Engineer: An arginine on one of the target's helices lies against two side chains of our nanobody. The target is a phage protein from Enterobacterales, and these are the sequences.

Target: MGEIKTKRESRRLSSTLIDTGLELVAKRSEIEGVSKDTAKRHAAAIRGVVHALGGTRSRVIKPGSWVALYARSDSTSTVISNMKFAAVIFEWAGCQQYEDSKFYSDIAIAIRTALAVRG

Starting nanobody: QVQLVESGGGLVQAGGSLRLSCAASGSIGSILLMGWYRQAPGKQRELVATIDDDGVTYYADSVKGRFTISRDNAKNTVYLQMNSLKPEDTAVYYCRHYVLINSLVKQYWGQGTQVTVSS

Folding the sequences together gives this model.
Amino acid sequence: MGEIKTKRESRRLSSTLIDTGLELVAKRSEIEGVSKDTAKRHAAAIRGVVHALGGTRSRVIKPGSWVALYARSDSTSTVISNMKFAAVIFEWAGCQQYEDSKFYSDIAIAIRTALAVRG
Amino acid sequence: QVQLVESGGGLVQAGGSLRLSCAASGSIGSILLMGWYRQAPGKQRELVATIDDDGVTYYADSVKGRFTISRDNAKNTVYLQMNSLKPEDTAVYYCRHYVLINSLVKQYWGQGTQVTVSS
Repeated sequence: MGEIKTKRESRRLSSTLIDTGLELVAKRSEIEGVSKDTAKRHAAAIRGVVHALGGTRSRVIKPGSWVALYARSDSTSTVISNMKFAAVIFEWAGCQQYEDSKFYSDIAIAIRTALAVRG
Repeated sequence: QVQLVESGGGLVQAGGSLRLSCAASGSIGSILLMGWYRQAPGKQRELVATIDDDGVTYYADSVKGRFTISRDNAKNTVYLQMNSLKPEDTAVYYCRHYVLINSLVKQYWGQGTQVTVSS
């Protein structure tokens, strides 16, 4: 049992958002026909944003949590790339009929807001 | 526009303490993250500590347990309490804010304040 639950099933699982993100990568790979190599890169990106995903549910939907992620990194381009892939995964998940679909959409919005820089 | 003014730097003997302040003024939108960075001669600028609008903090390993970041929201001011100072803490300390303005993340830097720790 490593799959994301439907709305009813997700109320019964205690999992970290890291585990949830990895399950979403796997589900997207199955449903959309994403290659194993691409899925591996997306999984690595989810792991690469662990500090943001390790927060509480109220914090992961705040852009400041994601700004903190790239503000602390020595390798900003790698962190930015990981955040872009994480946004793809959670944006996709927000379009699915999962119980937490709005929460996933809110995470994607927070990430894209944090990435909306100018100058 | 946001302007950041640091104060509190100076010369101190090893084992001593200093408190840095950074006051933000101007058209202050939603502050997503505040932080302190430092740059020692001949070295790259490095992150020291951050605090977000929920009060969640991060510290570089080299300063954990000795430095404390805090904020006073009424004064739009962030502080860095530096205890048990070592000669290796000698650097120019910069205040940095990430601010959300018109749906874009903008970054602001202070001019820097010198901290010198004598042996």

Analyst: That arginine is R72, numbering sequentially along each chain rather than by an antibody scheme. The site also includes neighbouring helical residues and the target's C-terminal tail. Every structure and outcome here is computed, and none is measured.

Engineer: What does Y58W do in the nanobody's CDR2?

Analyst: Predicted binding is unchanged. Both rings rest against target R72, and the larger one finds no new partner.

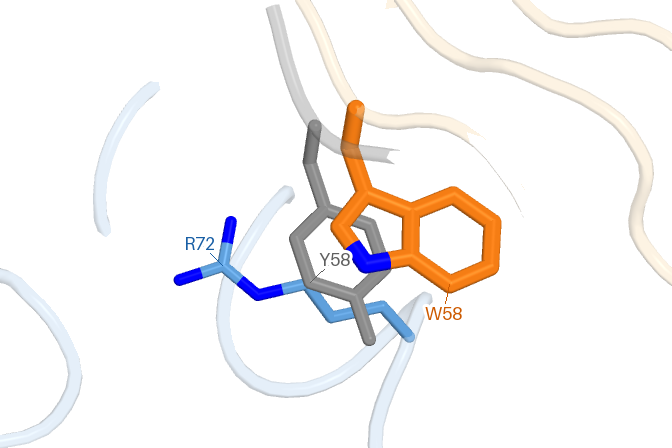
Y58W beside target R72, with the old side chain gray, the new one orange and target residues blue. These views use one predicted model apiece and draw its polar contacts as dashes; a bond that most other predictions lack is treated as absent in the text.

Engineer: How about Y98F with L104I, in CDR3?

Analyst: The predicted effect is neutral. F98 keeps tyrosine's contacts with target V67 and A71, while I104 keeps R118 but loses A116. Binder Q107 gains hydrogen bonds to the tail's backbone, but contacts with target T113 and A114 disappear, so gains and losses may cancel.

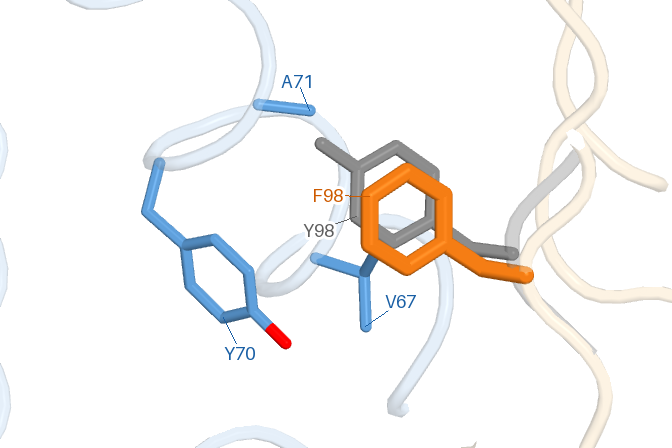
Y98F with target V67, Y70 and A71.

Engineer: And Y98F with V56Y, in CDR2?

Analyst: Predicted binding is improved. Y56 lies against target R59 as valine did, and F98 adds Y70 to V67 and A71. A ring without a hydroxyl plausibly suits that hydrophobic patch, though neither edit is isolated. Both enter the parent sequence.

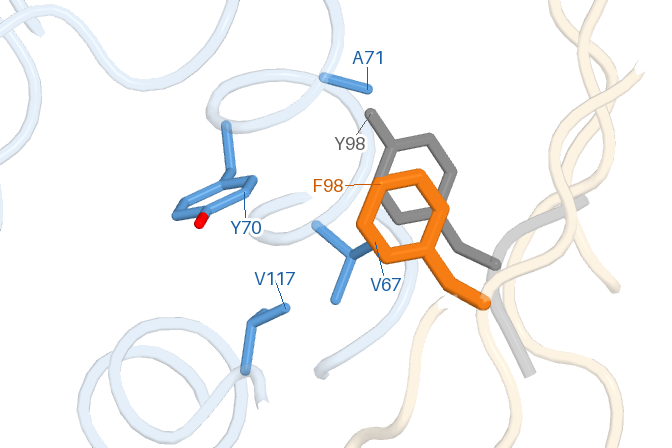
Y98F among target V67, Y70, A71 and V117.

Engineer: What about Y58H on that parent?

Analyst: It leaves predicted binding unchanged. Histidine still meets target R72, so a smaller ring seems sufficient.

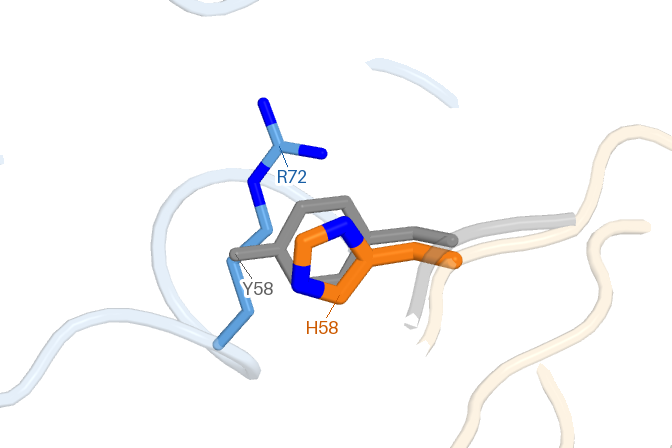
Y58H next to target R72.

Engineer: Suppose we combine D52G in CDR2 with K106Y in CDR3.

Analyst: The predicted effect is neutral. Glycine gives up the salt bridge to target R59, but binder D54 switches from K62 to R59, perhaps compensating. Y106 settles against target R118, which lysine only grazed.

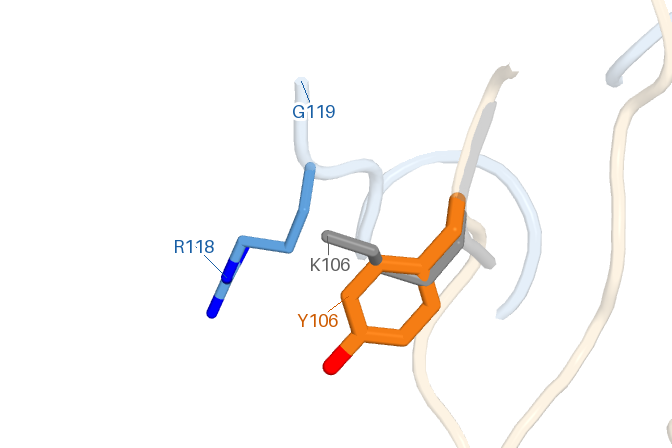
K106Y near target R118 and G119.

Engineer: What if the step is Y56V plus K106H?

Analyst: Predicted binding stays unchanged. Valine still touches target R59, and H106 leans on R118. Tyrosine at 56 therefore looks dispensable, unless histidine masks its loss.

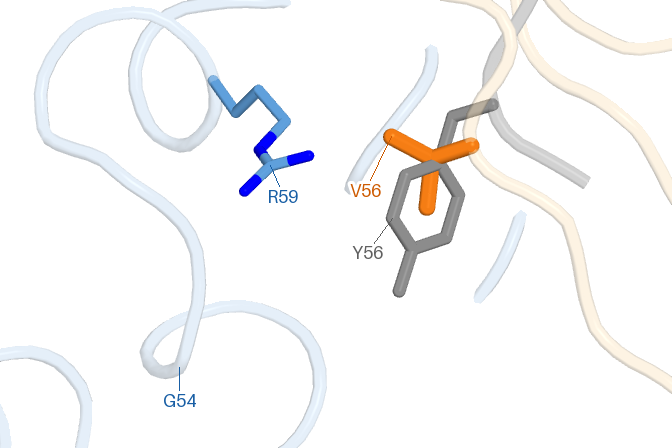
Y56V with target G54 and R59.

Engineer: How do Y58L and F98Y fare together?

Analyst: Predicted binding is sharply reduced. L58 still reaches target R72, but without a flat ring to lay against it. Y98 holds V67 and A71 and loses Y70. Either change could be responsible.

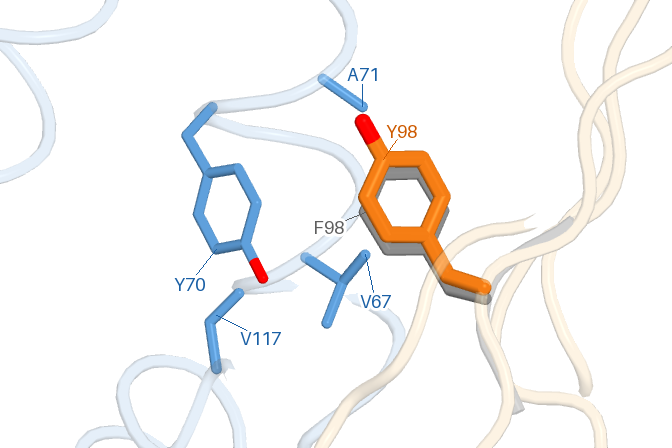
F98Y among target V67, Y70, A71 and V117.

Engineer: And Y58Q with K106T?

Analyst: Here predicted binding is unchanged. Q58 only brushes target A52, L53, A68 and R72, and T106 makes as little of R118 as lysine did. A ring at 58 is apparently not essential.

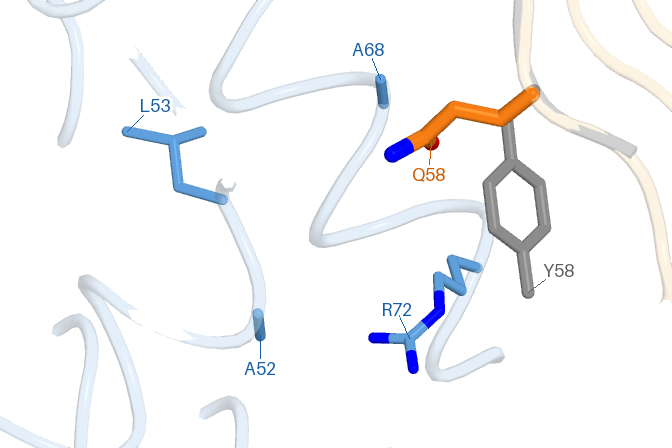
Y58Q near target A52, L53, A68 and R72.

Engineer: What comes of L33W in CDR1 with V105W in CDR3?

Analyst: The predicted effect is strongly negative. L33 sat against target V67 and A68, and V105 against V67 and V117. With the tryptophans, no reliable binding arrangement emerges. Crowding around V67 is a reasonable guess, but the new contacts are unknown.

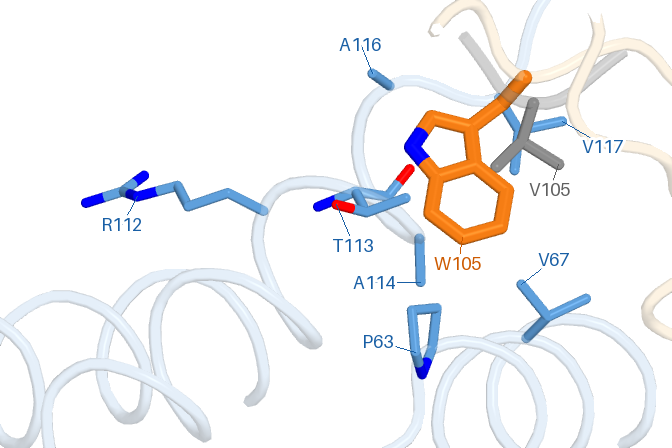
V105W laid onto the earlier design's pose, with target residues including V67, A116 and V117.

Engineer: Take Y58N and F98M.

Analyst: Predicted binding is greatly reduced. N58 stays against target R72, while M98 retains V67 and Y70 but loses A71. Binder L32 picks up target G64. Flexible methionine may fill the patch less well than a ring, though asparagine could share the blame.

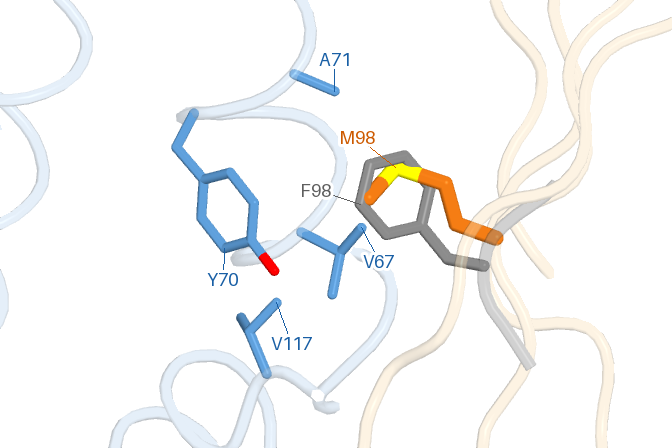
F98M with target V67, Y70, A71 and V117.

Engineer: What does Y58E do alone?

Analyst: Its predicted effect is negative. Glutamate replaces the packing against target R72 with a salt bridge. That pairing may not repay the cost of pulling a charged group out of water.

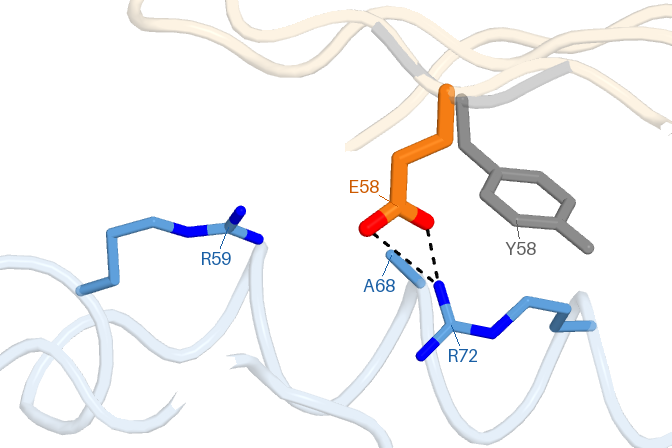
Y58E with target R59, A68 and R72.

Engineer: How about F98L and V105H?

Analyst: Predicted binding is much reduced. The nanobody shifts, and L98 keeps only target A71. H105 leaves V67 and touches Y70, V117 and R118. Binder Y37 loses its hydrogen bond to the A71 backbone, which binder R96 takes up. The pair seems to disturb the hydrophobic fit around V67.

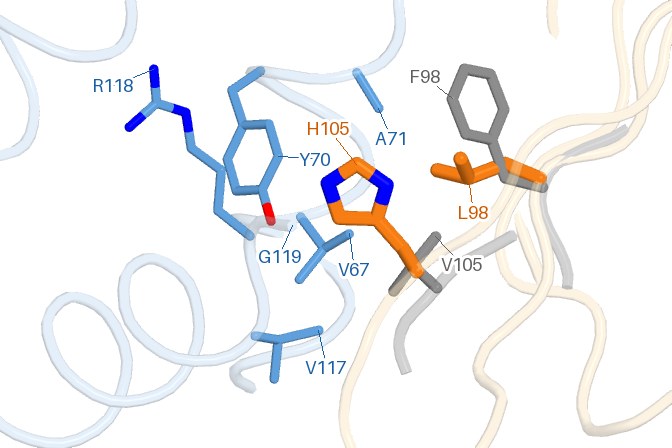
V105H and F98L, the old binder laid onto the new pose, with target V67, Y70, A71 and V117 to G119.

Engineer: And Y56I by itself?

Analyst: Predicted binding is reduced. Isoleucine contacts target R59 just as tyrosine did. Since the similar valine was tolerated alongside K106H, the contacts don't explain this.

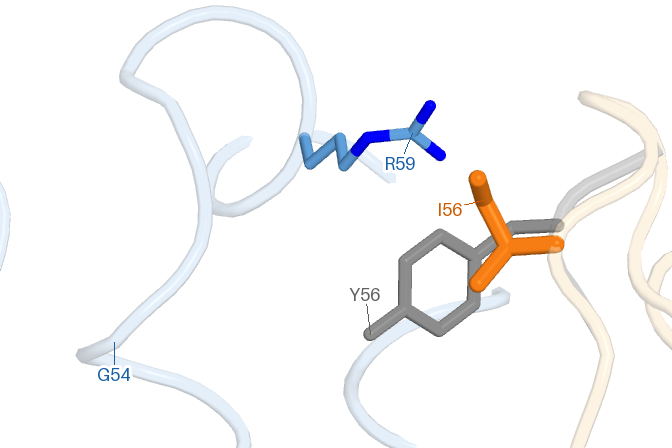
Y56I beside target G54 and R59.

Engineer: What happens with L104D and K106Q?

Analyst: The predicted effect is negative. D104 trades leucine's contact with target A116 for a salt bridge to R118, which Q106 also touches. An exposed charge pair may be worth less than the hydrophobic contact it replaces.

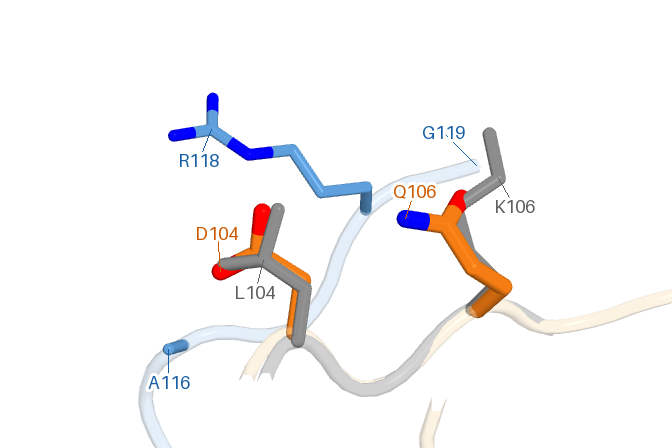
L104D and K106Q with target A116, R118 and G119.

Engineer: Consider L100S with K106L, both in CDR3.

Analyst: That pair leaves predicted binding reduced. Serine loses leucine's hold on target T113, while L106 rests on R118. Other replacements at 106 were tolerated, so I suspect position 100, without proof.

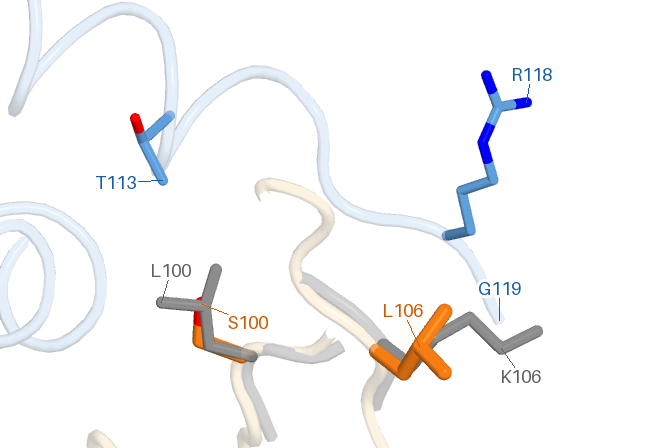
K106L and L100S with target T113, R118 and G119.

Engineer: What about L33V together with D52E?

Analyst: The predicted effect is positive. V33 keeps target V67 and A68 and adds G64, which binder L32 now touches too. The longer E52 keeps the R59 salt bridge, hydrogen-bonds to S65 and reaches A68, while binder D54 loses its packing on K62. A smaller residue at 33 may let the helix sit closer, but the credit cannot be divided. Both edits join the parent sequence.

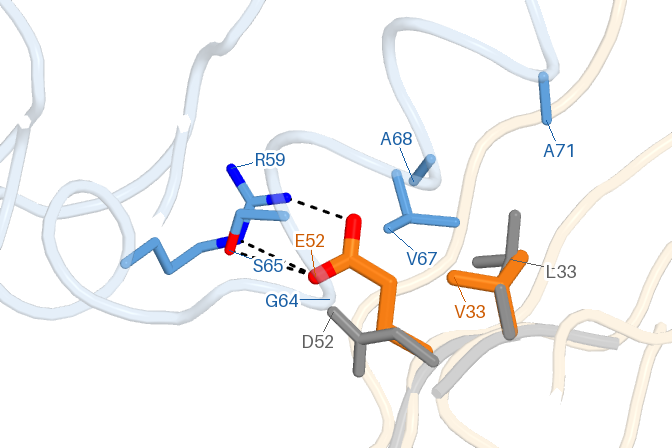
L33V and D52E with target R59, G64, S65, V67, A68 and A71.

Engineer: What does Q107S do in CDR3?

Analyst: Predicted binding is improved. Serine gives up glutamine's packing on target V117 and G119 but retains the hydrogen bonds to the R118 and G119 backbone. Binder R96 now bonds to G119 too, perhaps because the shorter side chain leaves room. S107 is carried forward.

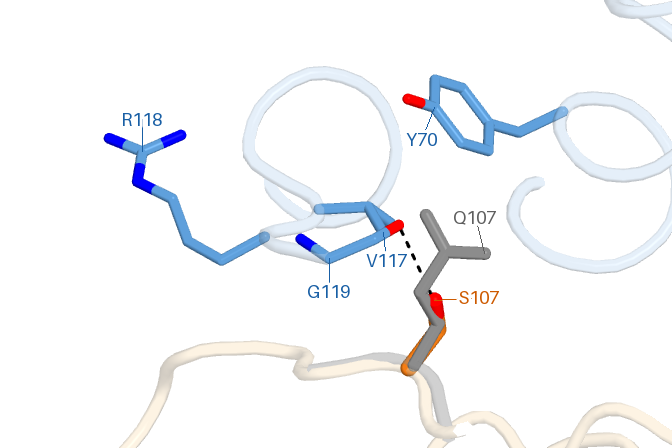
Q107S with target Y70, V117, R118 and G119.

Engineer: And D54Q in CDR2 with V105D?

Analyst: The predicted effect is strongly negative. Q54 touches target K62 without the salt bridge. D105 keeps V117 but loses V67 and the backbone bond to R118. The nanobody moves, breaking the bonds from its Y37 to A71 and its R96 to G119. A charge probably sits badly between the target's valines, though the lost bridge may matter too.

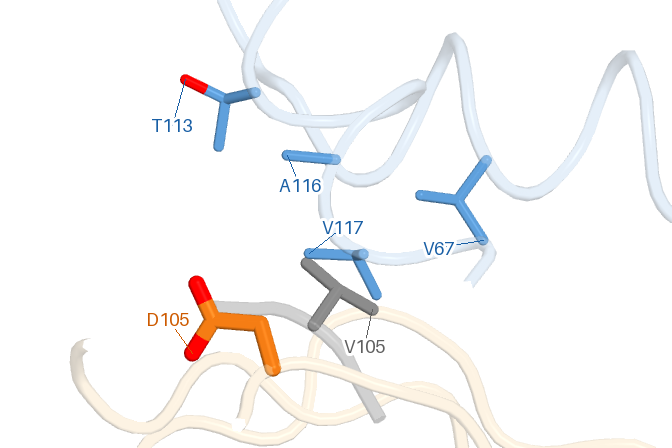
V105D with target V67, T113, A116 and V117.

Engineer: How does S107K fare?

Analyst: Predicted binding is reduced. Lysine lies along target V117, R118 and G119 and keeps the R118 backbone bond, but both it and binder R96 lose their hydrogen bonds to G119. A long, positive side chain may displace R96.

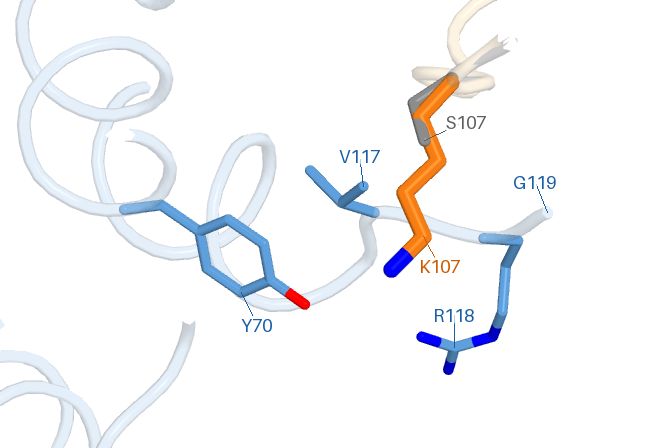
S107K with target Y70, V117, R118 and G119.

Engineer: Which design is best overall?

Analyst: The parent sequence carrying L33V, D52E, V56Y, Y98F and Q107S. Its predicted binding is greatly improved over the start, and its interface is modelled with confidence.

Final nanobody: QVQLVESGGGLVQAGGSLRLSCAASGSIGSILVMGWYRQAPGKQRELVATIEDDGYTYYADSVKGRFTISRDNAKNTVYLQMNSLKPEDTAVYYCRHFVLINSLVKSYWGQGTQVTVSS

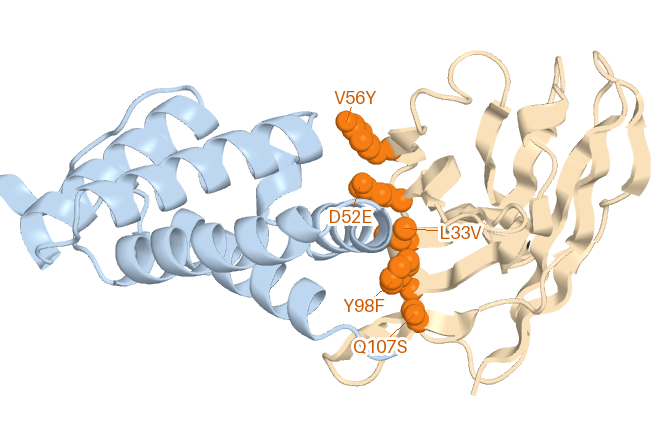
The final complex, with the target pale blue, the binder pale orange and the side chains that differ from the start as orange spheres.

Engineer: So what does this target want from a binder?

Analyst: The predictions favor a compact hydrophobic centre, with binder V33, F98 and V105 around target V67, and F98 also covering Y70, A71 and V117. Around it, they favor acids at binder 52 and 54 facing target R59 and K62, with Y56 against R59. The framework contributes Y37 bonded to the A71 backbone, L47 against R72 and R45 paired with D74. At the tail, they favor backbone hydrogen bonds from binder 105 and 107, with a small serine at 107 and R96 reaching G119.

Binder 106 accepts varied side chains, and 58 accepts rings or glutamine. The predictions argue against glutamate at 58, isoleucine at 56 and lysine at 107. Less certainly, because the edits came in pairs, they discourage tryptophan at 33, bulk or charge at 105, replacing F98, and swapping the leucines at 100 and 104 for polar residues.